The target is a plasmid stabilization protein from Lachnospiraceae, possibly one domain of a longer chain: MEIVYSKQAVKDLKSIQKQEAIKIMEQIAKLPLGDVKALQGSEGQRYRLRVGRYRALFYYLENDIIIYKVAPRSKIYKGDYL
The binder is a nanobody, numbered here sequentially along the chain shown, and it starts as: QVQLVESGGGLVQAGGSLRLSCAASRRTDDLNVMAWFRQAPGKEREFVAKIESVGDSTTYGDSVKGRFTISRDNAEYLVYLQMDSLKPEDTAVYYCAARTFITSSVRPETYEYWGQGTQVTVSS

Predicted complex (target, then binder):
């Protein structure tokens, strides 16, 4: 099992304050452990990891975890599950 | 294309220290992971350390953790490997590697660019 960041997820993390981005990546590295919840949507099963005020959105592809968005809770929308 | 050039290898006594450098032929914002690998004669290429552009996050192989330190000079697109408390089993060719994507993988197959290597020899 490996963790892969999409281009958008890397861009998201670079826009976050360095100390916060480090904490987020440390918690992502512990996946599937952590404050994880399944998200309801029409696309394949999506999940979010909570890290303070931030959420990391992810799904499984085969045996890998794909991080595709990192944003504050207020910026997570239904379209993010597509 | 990006060319990686290692330097700083040589002969050192056990217990000594050595610092390797890796320079990219040109700077690019797309190199999000820089890493060191090593290969001893007759063995597979082994992950040593990596540093990621986001937060300068570092990861070490178990055999070098606590003795080696990877770091980056943000102004000069240089990556260093400080090797302390060297042992004869650290003897290998050390390779600098880079890739554009961030993943937890330490497998050599995930790296897009490779240096030609620098020899490190640790004598008893």
């Amino acid at each position: 099992m490996e963790i892969v960041y999409s281009k958008q997820a890397v861009k998201d993390l670079k826009s976050i304050q360095k100390q916060e981005a480090i904490k987020i990546m440390e918690q992502i590295a512990k996946l599937p452990l952590g404050d994880v919840k399944a998200l309801q949507g029409s696309e394949g099963q999506r999940y979010r990891l909570r890290v303070g005020r931030y959420r990391a959105l992810f799904y499984y592809l085969e045996n890998d975890i794909i991080i595709y968005k990192v944003a504050p809770r207020s910026k997570i929308y239904k379209g993010d599950y597509l | 294309q990006v060319q990686l050039v290692e330097s700083g290898g040589g002969l050192v006594q056990a217990g000594g220290s050595l610092r390797l450098s890796c320079a990219a032929s040109r700077r690019t914002d797309d190199l999000n992971v820089m890493a060191w690998f090593r290969q001893a004669p007759g063995k597979e290429r082994e992950f040593v350390a990596k540093i990621e552009s986001v937060g300068d996050s570092t990861t070490y192989g178990d055999s070098v953790k606590g003795r080696f330190t990877i770091s980056r000079d943000n102004a000069e697109y240089l990556v260093y490997l400080q090797m302390d408390s060297l042992k004869p089993e650290d003897t290998a060719v050390y390779y600098c590697a880079a890739r554009t994507f961030i993943t937890s993988s330490v497998r050599p197959e995930t790296y897009e660019y490779w240096g030609q290597g620098t020899q490190v020899t640790v004598s008893s």

The structures and the effects on binding described here are model predictions, not measurements, and experiments could disagree with them.

The site on the target has two parts. One is the face of its helices, where V10, L13, A21, I22 and M25 offer a greasy surface edged by the positive charges of K14 and K18 and the negative charge of E26. The other is a strand, E2 to Y5, whose backbone can pair with a binder loop. In the starting model, CDR1 and CDR2 of the nanobody face the helices. N32 hydrogen-bonds to K14, V54 sits against L13, K14 and M25, and D56 forms a salt bridge with K18. CDR3 runs along the strand: I102 and S104 make backbone-to-backbone hydrogen bonds with Y5 and I3, while S105 and R107 both engage E2.

The first variant carries two CDR2 swaps, V54→N and D56→E. In the parent, V54 fills a nonpolar spot against L13, K14 and M25, and D56 pairs with K18. The double variant is expected to be a weaker binder, so the parent stays. The model gives no reliable placement for N54 or E56, so their contacts cannot be read. One plausible reason is that a polar asparagine suits the greasy patch around L13 and M25 less well than valine.

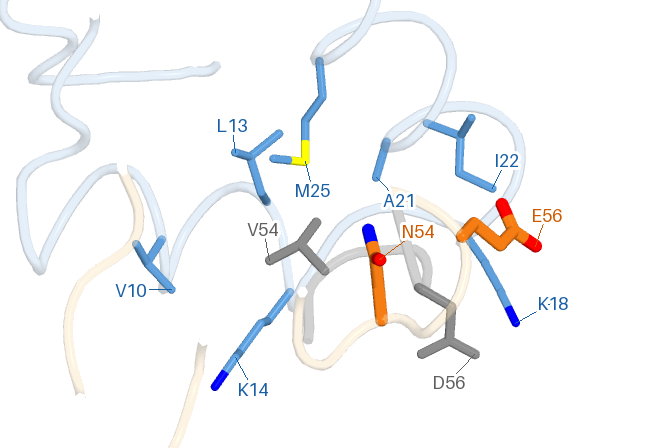
Close-up of V54→N and D56→E near target residues L13, K14, K18 and M25, with the old side chains in gray, the new ones in orange and the target in blue. Here and below, any dashes link polar atoms that lie close in one sampled model; the description keeps to bonds found in a majority of the models.

The next variant joins S57→F in CDR2 to T103→S in CDR3. S57 has no lasting contact with the target, whereas the T103 side chain hydrogen-bonds to the backbone of I3 and the residue also rests on V4. This pair is a far better predicted binder and becomes the parent. F57 now lies against M25 and E26, while S103 keeps its contact with V4 but loses the hydrogen bond to I3. The new nonpolar contact with M25 probably helps, though the two swaps are not tested apart.

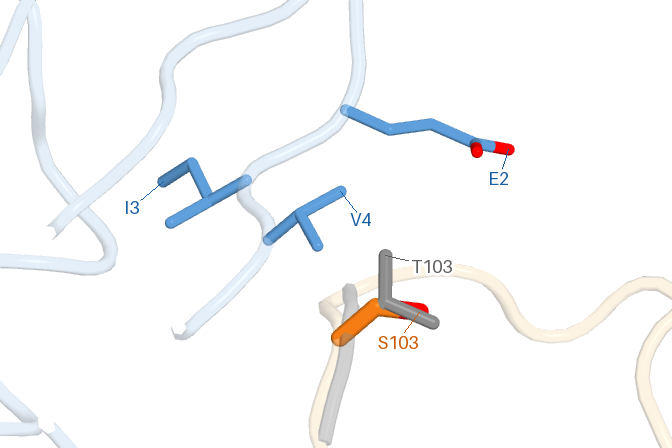
Close-up of T103→S beside target residues E2, I3 and V4.

Y111→F and E112→K come next, both late in CDR3, at positions where neither parent residue has a steady contact with the target. Predicted affinity rises, and both swaps are carried forward. Yet F111 and K112 do not touch the target either, so the contacts offer no explanation for the gain, and nothing shows which swap matters.

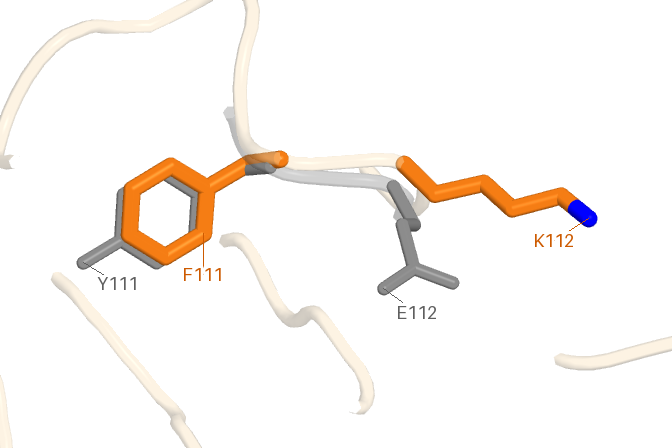
Close-up of Y111→F and E112→K, with no target residue near enough to be drawn.

Another variant pairs S53→G in CDR2 with R107→Y in CDR3. S53 only grazes K14, but R107 holds a salt bridge with E2. With both swaps in place, predicted affinity falls sharply, and the parent is kept. G53 makes no steady contact, and Y107 scarcely reaches E2. S105 gains a hydrogen bond from its backbone to E2 but no longer packs against that residue. Tyrosine has no positive charge to offer E2, which likely contributes to the loss.

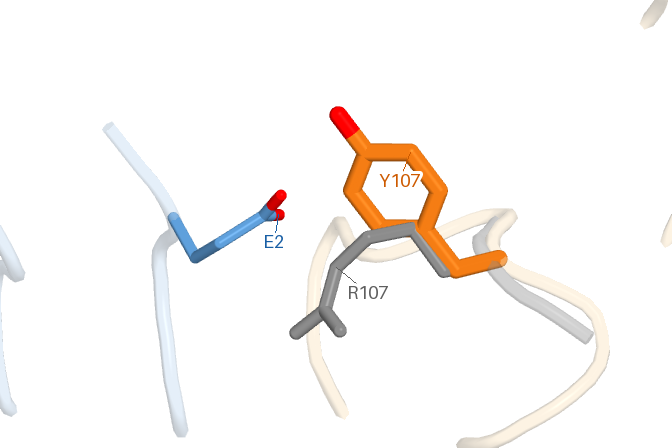
Close-up of R107→Y beside target residue E2.

F57→A and S104→A are then tried together. F57 covers M25 and E26. S104 is tied to I3 twice, through a backbone-to-backbone hydrogen bond and through a side-chain hydrogen bond to the I3 backbone, and it also packs there. The variant is expected to be a much weaker binder and is set aside. A57 has no steady contact, and A104 hardly meets I3. N32 now touches V10 and F101 touches V4, but V54 loses its packing on K14, D56 on K18 and S105 on E2. Alanine's small side chain cannot hydrogen-bond, which may explain part of the damage, although the pair leaves the shares of the two swaps unknown.

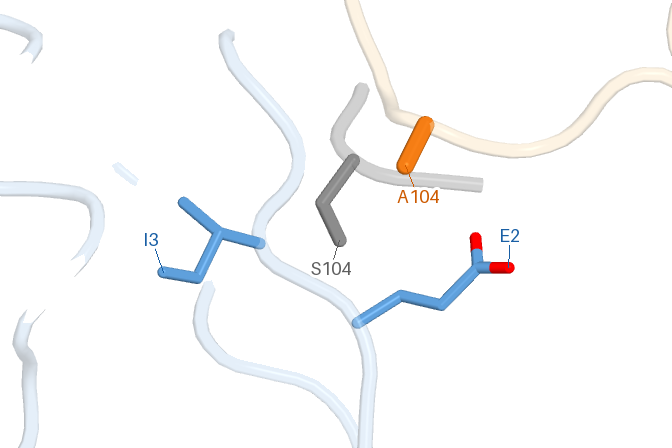
Close-up of S104→A beside target residues E2 and I3.

The same two positions change again in F57→I with S104→G, starting from the same parent contacts with M25, E26 and I3. This too is a much poorer predicted binder, and the parent does not change. I57 still packs on M25 but no longer on E26, and G104 makes only slight contact with E2 and I3. A new salt bridge between D30 and the target's K7 appears, along with contacts from N32 to V10 and from F101 to V4, while S105 loses both its hydrogen bond to E2 and its packing there. Since glycine has no side chain to replace that of serine, a weaker hold on the strand is a reasonable inference.

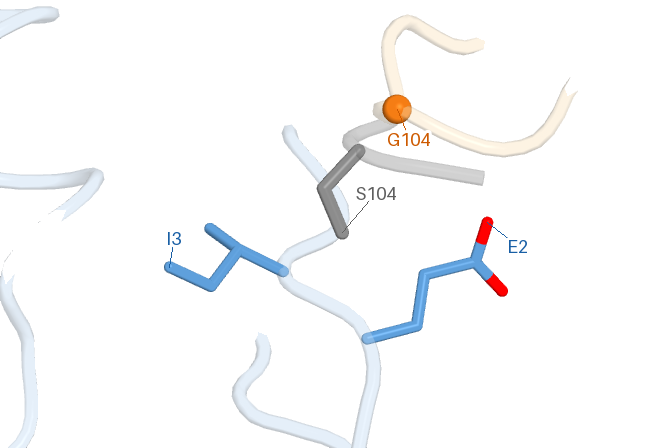
Close-up of S104→G beside target residues E2 and I3.

In the following variant, S103→T restores the starting residue at that position while S104→G is made beside it. S103 packs on V4, and S104 has the bonds to I3 already described. Predicted affinity drops by a large margin, so neither swap is kept. The model no longer places this stretch with confidence, and no contacts can be read for T103 or G104. Glycine's lack of a side chain, together with its flexibility, may again be to blame, but the pairing leaves that open.

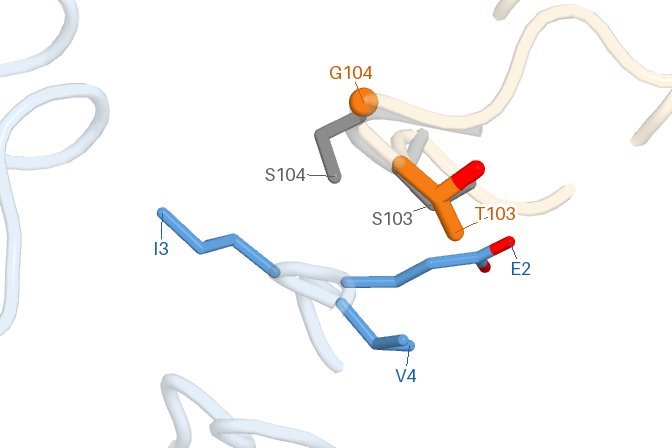
Close-up of S103→T and S104→G beside target residues E2, I3 and V4.

F57→Y is next, combined with S105→D. F57 packs on M25 and E26, and S105 both hydrogen-bonds to E2 and packs on it. The variant is predicted to bind about as well as the parent, which therefore stays. Y57 keeps the contacts with M25 and E26. D105 hydrogen-bonds to E2 through its backbone, but it also brings a negative charge close to that glutamate, and the salt bridge from R107 to E2 disappears. In return, the S103 side chain hydrogen-bonds to the I3 backbone, and S104 hydrogen-bonds to E2. These gains and losses may roughly cancel.

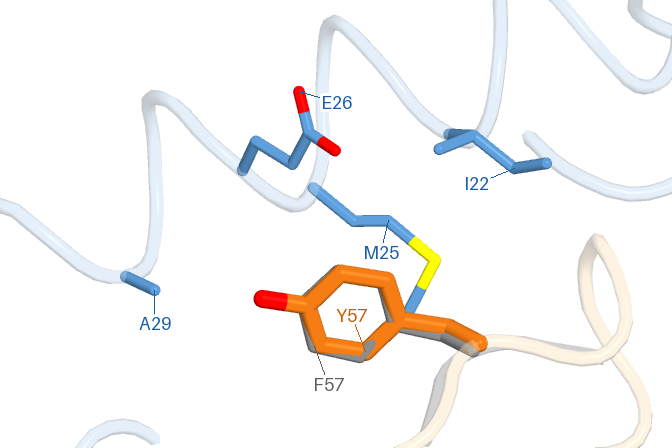
Close-up of F57→Y beside target residues I22, M25, E26 and A29.

A single swap follows, S104→T, at the residue bonded to I3 through both its backbone and its side chain. It is a better predicted binder and becomes the parent. T104 keeps every contact S104 had, and the neighboring S103 side chain gains a hydrogen bond to the I3 backbone. Threonine keeps the hydroxyl of serine and adds a methyl group, which may give a little more nonpolar contact with I3.

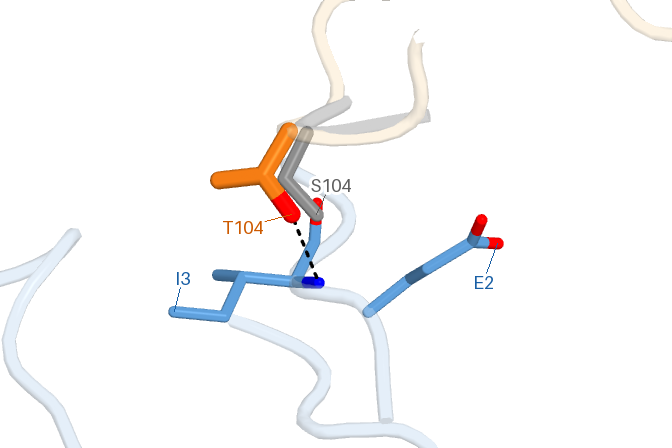
Close-up of S104→T beside target residues E2 and I3.

V54→L and S105→N are made together. V54 packs on L13, K14 and M25, and S105 hydrogen-bonds to E2 and packs against it. The result is expected to be a far weaker binder, and the parent is retained. L54 touches the same three residues as valine did, so the listed contacts show no fault there. N105 still packs on E2, now with a hydrogen bond from its backbone, but the salt bridge between R107 and E2 is gone. Losing that pairing of opposite charges may matter, though the bulkier leucine cannot be cleared.

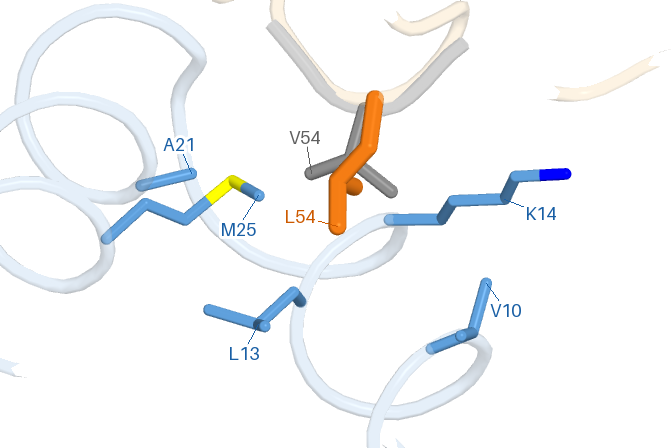
Close-up of V54→L beside target residues V10, L13, K14, A21 and M25.

D29→W in CDR1 is combined with D56→E in CDR2. D29 just brushes K14, while D56 packs on K18 and forms a salt bridge with it. Predicted affinity falls, and the parent remains in place. W29 does no more than brush K14, and E56 keeps the salt bridge but not the packing. The longer glutamate may fit less snugly against K18 than aspartate does, but the tryptophan could also be responsible.

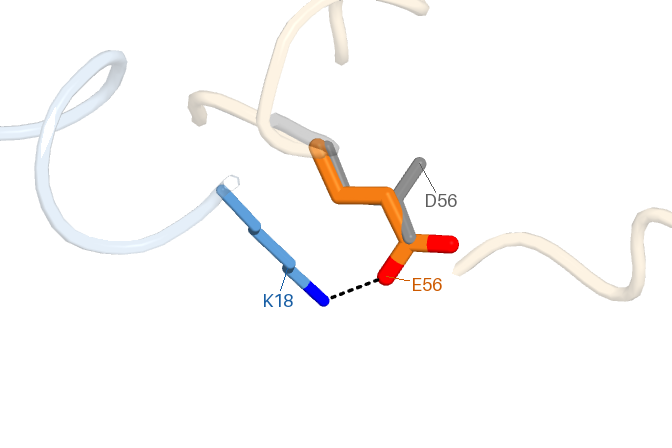
Close-up of D56→E beside target residue K18.

Two swaps in the heart of CDR3 come next, I102→L and T104→A. I102 makes a backbone-to-backbone hydrogen bond with Y5 and packs on Y5 and V10, and T104 is bonded to I3 through backbone and side chain. Together they make a much poorer predicted binder, and the parent is unchanged. No trustworthy placement emerges for L102 or A104. Alanine cannot supply the side-chain hydrogen bond that threonine makes to I3, a likely part of the problem. The effect of leucine cannot be separated from it.

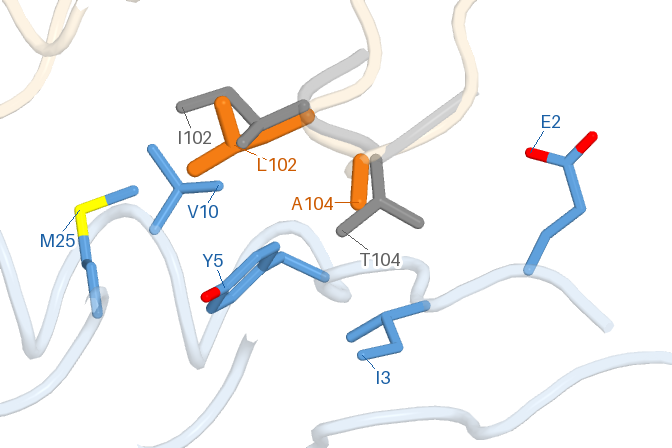
Close-up of I102→L and T104→A beside target residues E2, I3, Y5, V10 and M25.

S53→R and F101→Y are tested as a pair. S53 lightly touches K14, and F101 lightly touches V4. The variant is expected to be a weaker binder, so it is not carried forward. R53 has no steady contact, Y101 still only skims V4, and the S103 side chain loses its hydrogen bond to the I3 backbone. An arginine near K14 sets two positive charges close together, which may be unfavorable.

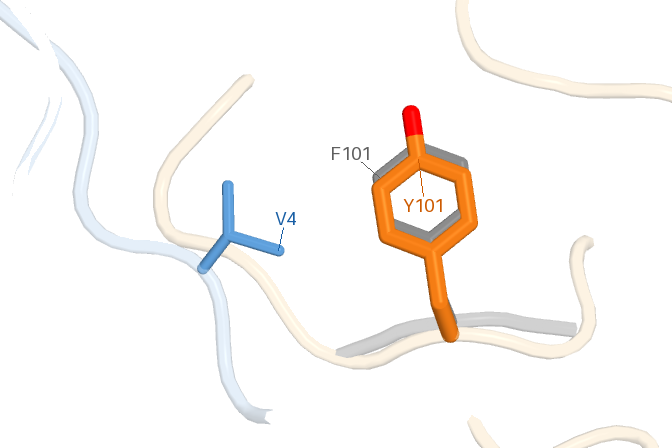
Close-up of F101→Y beside target residue V4.

Position 104 is now changed on its own, T104→G, removing the side chain that bonds to the I3 backbone and packs on I3. Predicted affinity falls steeply, and the parent keeps its threonine. The model does not settle on a dependable placement for G104. With no other swap involved, the loss belongs to this position, and the missing side chain, with its hydroxyl and methyl groups, is the natural explanation.

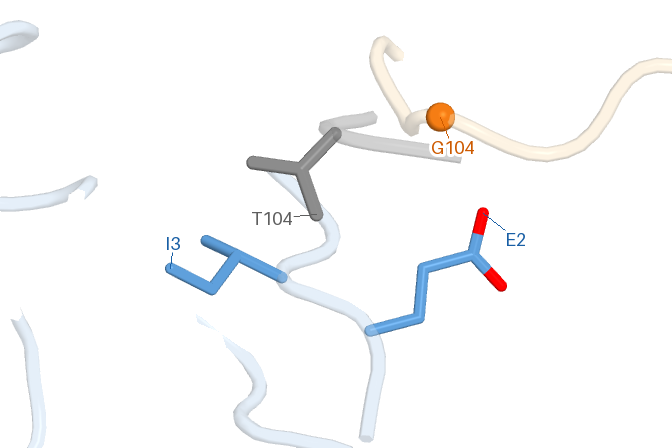
Close-up of T104→G beside target residues E2 and I3.

The next variant combines V33→T in CDR1 with F57→M in CDR2. V33 has no steady contact with the target, and F57 packs on I22, M25 and E26. The pair is a better predicted binder and becomes the parent. T33 still touches nothing on the target, while M57 packs on M25 and E26 but not I22. Methionine is nonpolar and flexible, so it may settle well against M25, yet the contact list alone does not account for the gain, and V33→T may have a share in it.

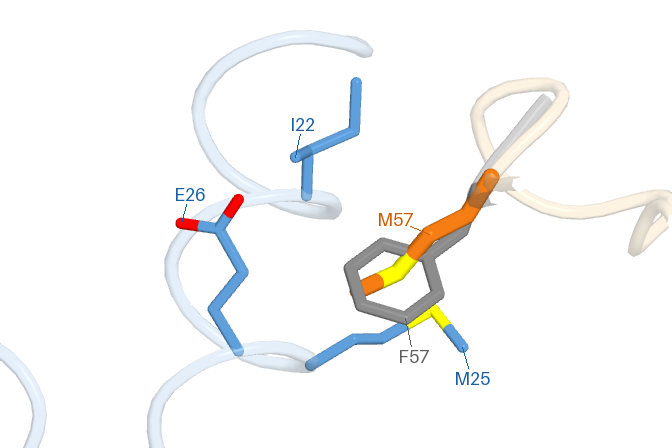
Close-up of F57→M beside target residues I22, M25 and E26.

Finally, G55→A is tried alone. G55 barely reaches K18 and I22. Predicted binding is essentially level with the parent, which is kept. A55 packs on K18 and I22, but the neighboring D56 loses its salt bridge with K18. The added nonpolar contact and the lost pairing of charges may offset each other.

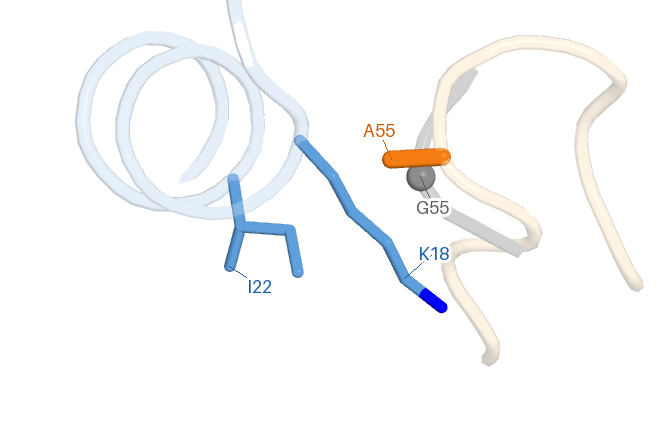
Close-up of G55→A beside target residues K18 and I22.

The best design is therefore the parent that carries V33→T, S57→M, T103→S, S104→T, Y111→F and E112→K relative to the start, and it is a far better predicted binder than the starting nanobody: QVQLVESGGGLVQAGGSLRLSCAASRRTDDLNTMAWFRQAPGKEREFVAKIESVGDMTTYGDSVKGRFTISRDNAEYLVYLQMDSLKPEDTAVYYCAARTFISTSVRPETFKYWGQGTQVTVSS

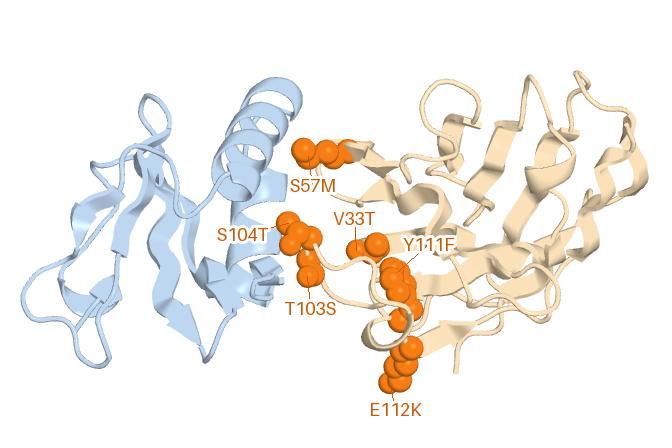
The whole final complex, with the target in pale blue, the binder in pale orange and the side chains that differ from the start as orange spheres.

The predictions favor a binder that grips both the strand and the helices. On the strand, position 104 is the clearest lesson. It wants a small side chain with a hydroxyl group, threonine ahead of serine, to bond with the I3 backbone. Glycine there is costly even by itself, and alanine does badly in both pairs that include it. I102 beside it packs on Y5 and V10 and is best left alone, since leucine was tried only alongside a damaging change at 104.

Around E2, the predictions favor a small polar serine at 105 and a positive arginine at 107. Asparagine at 105 and tyrosine at 107 each appear in much weaker pairs. The salt bridge from R107 is not strictly essential, however, because the variant with D105 loses it and still holds level.

Against the helices, position 57 wants a side chain large enough to cover M25 and E26. Phenylalanine, tyrosine and methionine all appear in variants that hold level or improve, whereas alanine and isoleucine appear only beside harmful changes at 104. Position 54 favors valine, compact and nonpolar, against L13, K14 and M25. Position 56 favors aspartate facing K18: glutamate is in a weaker pair both times, although losing the salt bridge alongside G55→A costs nothing overall. Extra positive charge near K14 is best avoided. The gains that came with changes at 33, 111 and 112 have no explanation in the contacts, a reminder that residues away from the interface can also shift a prediction.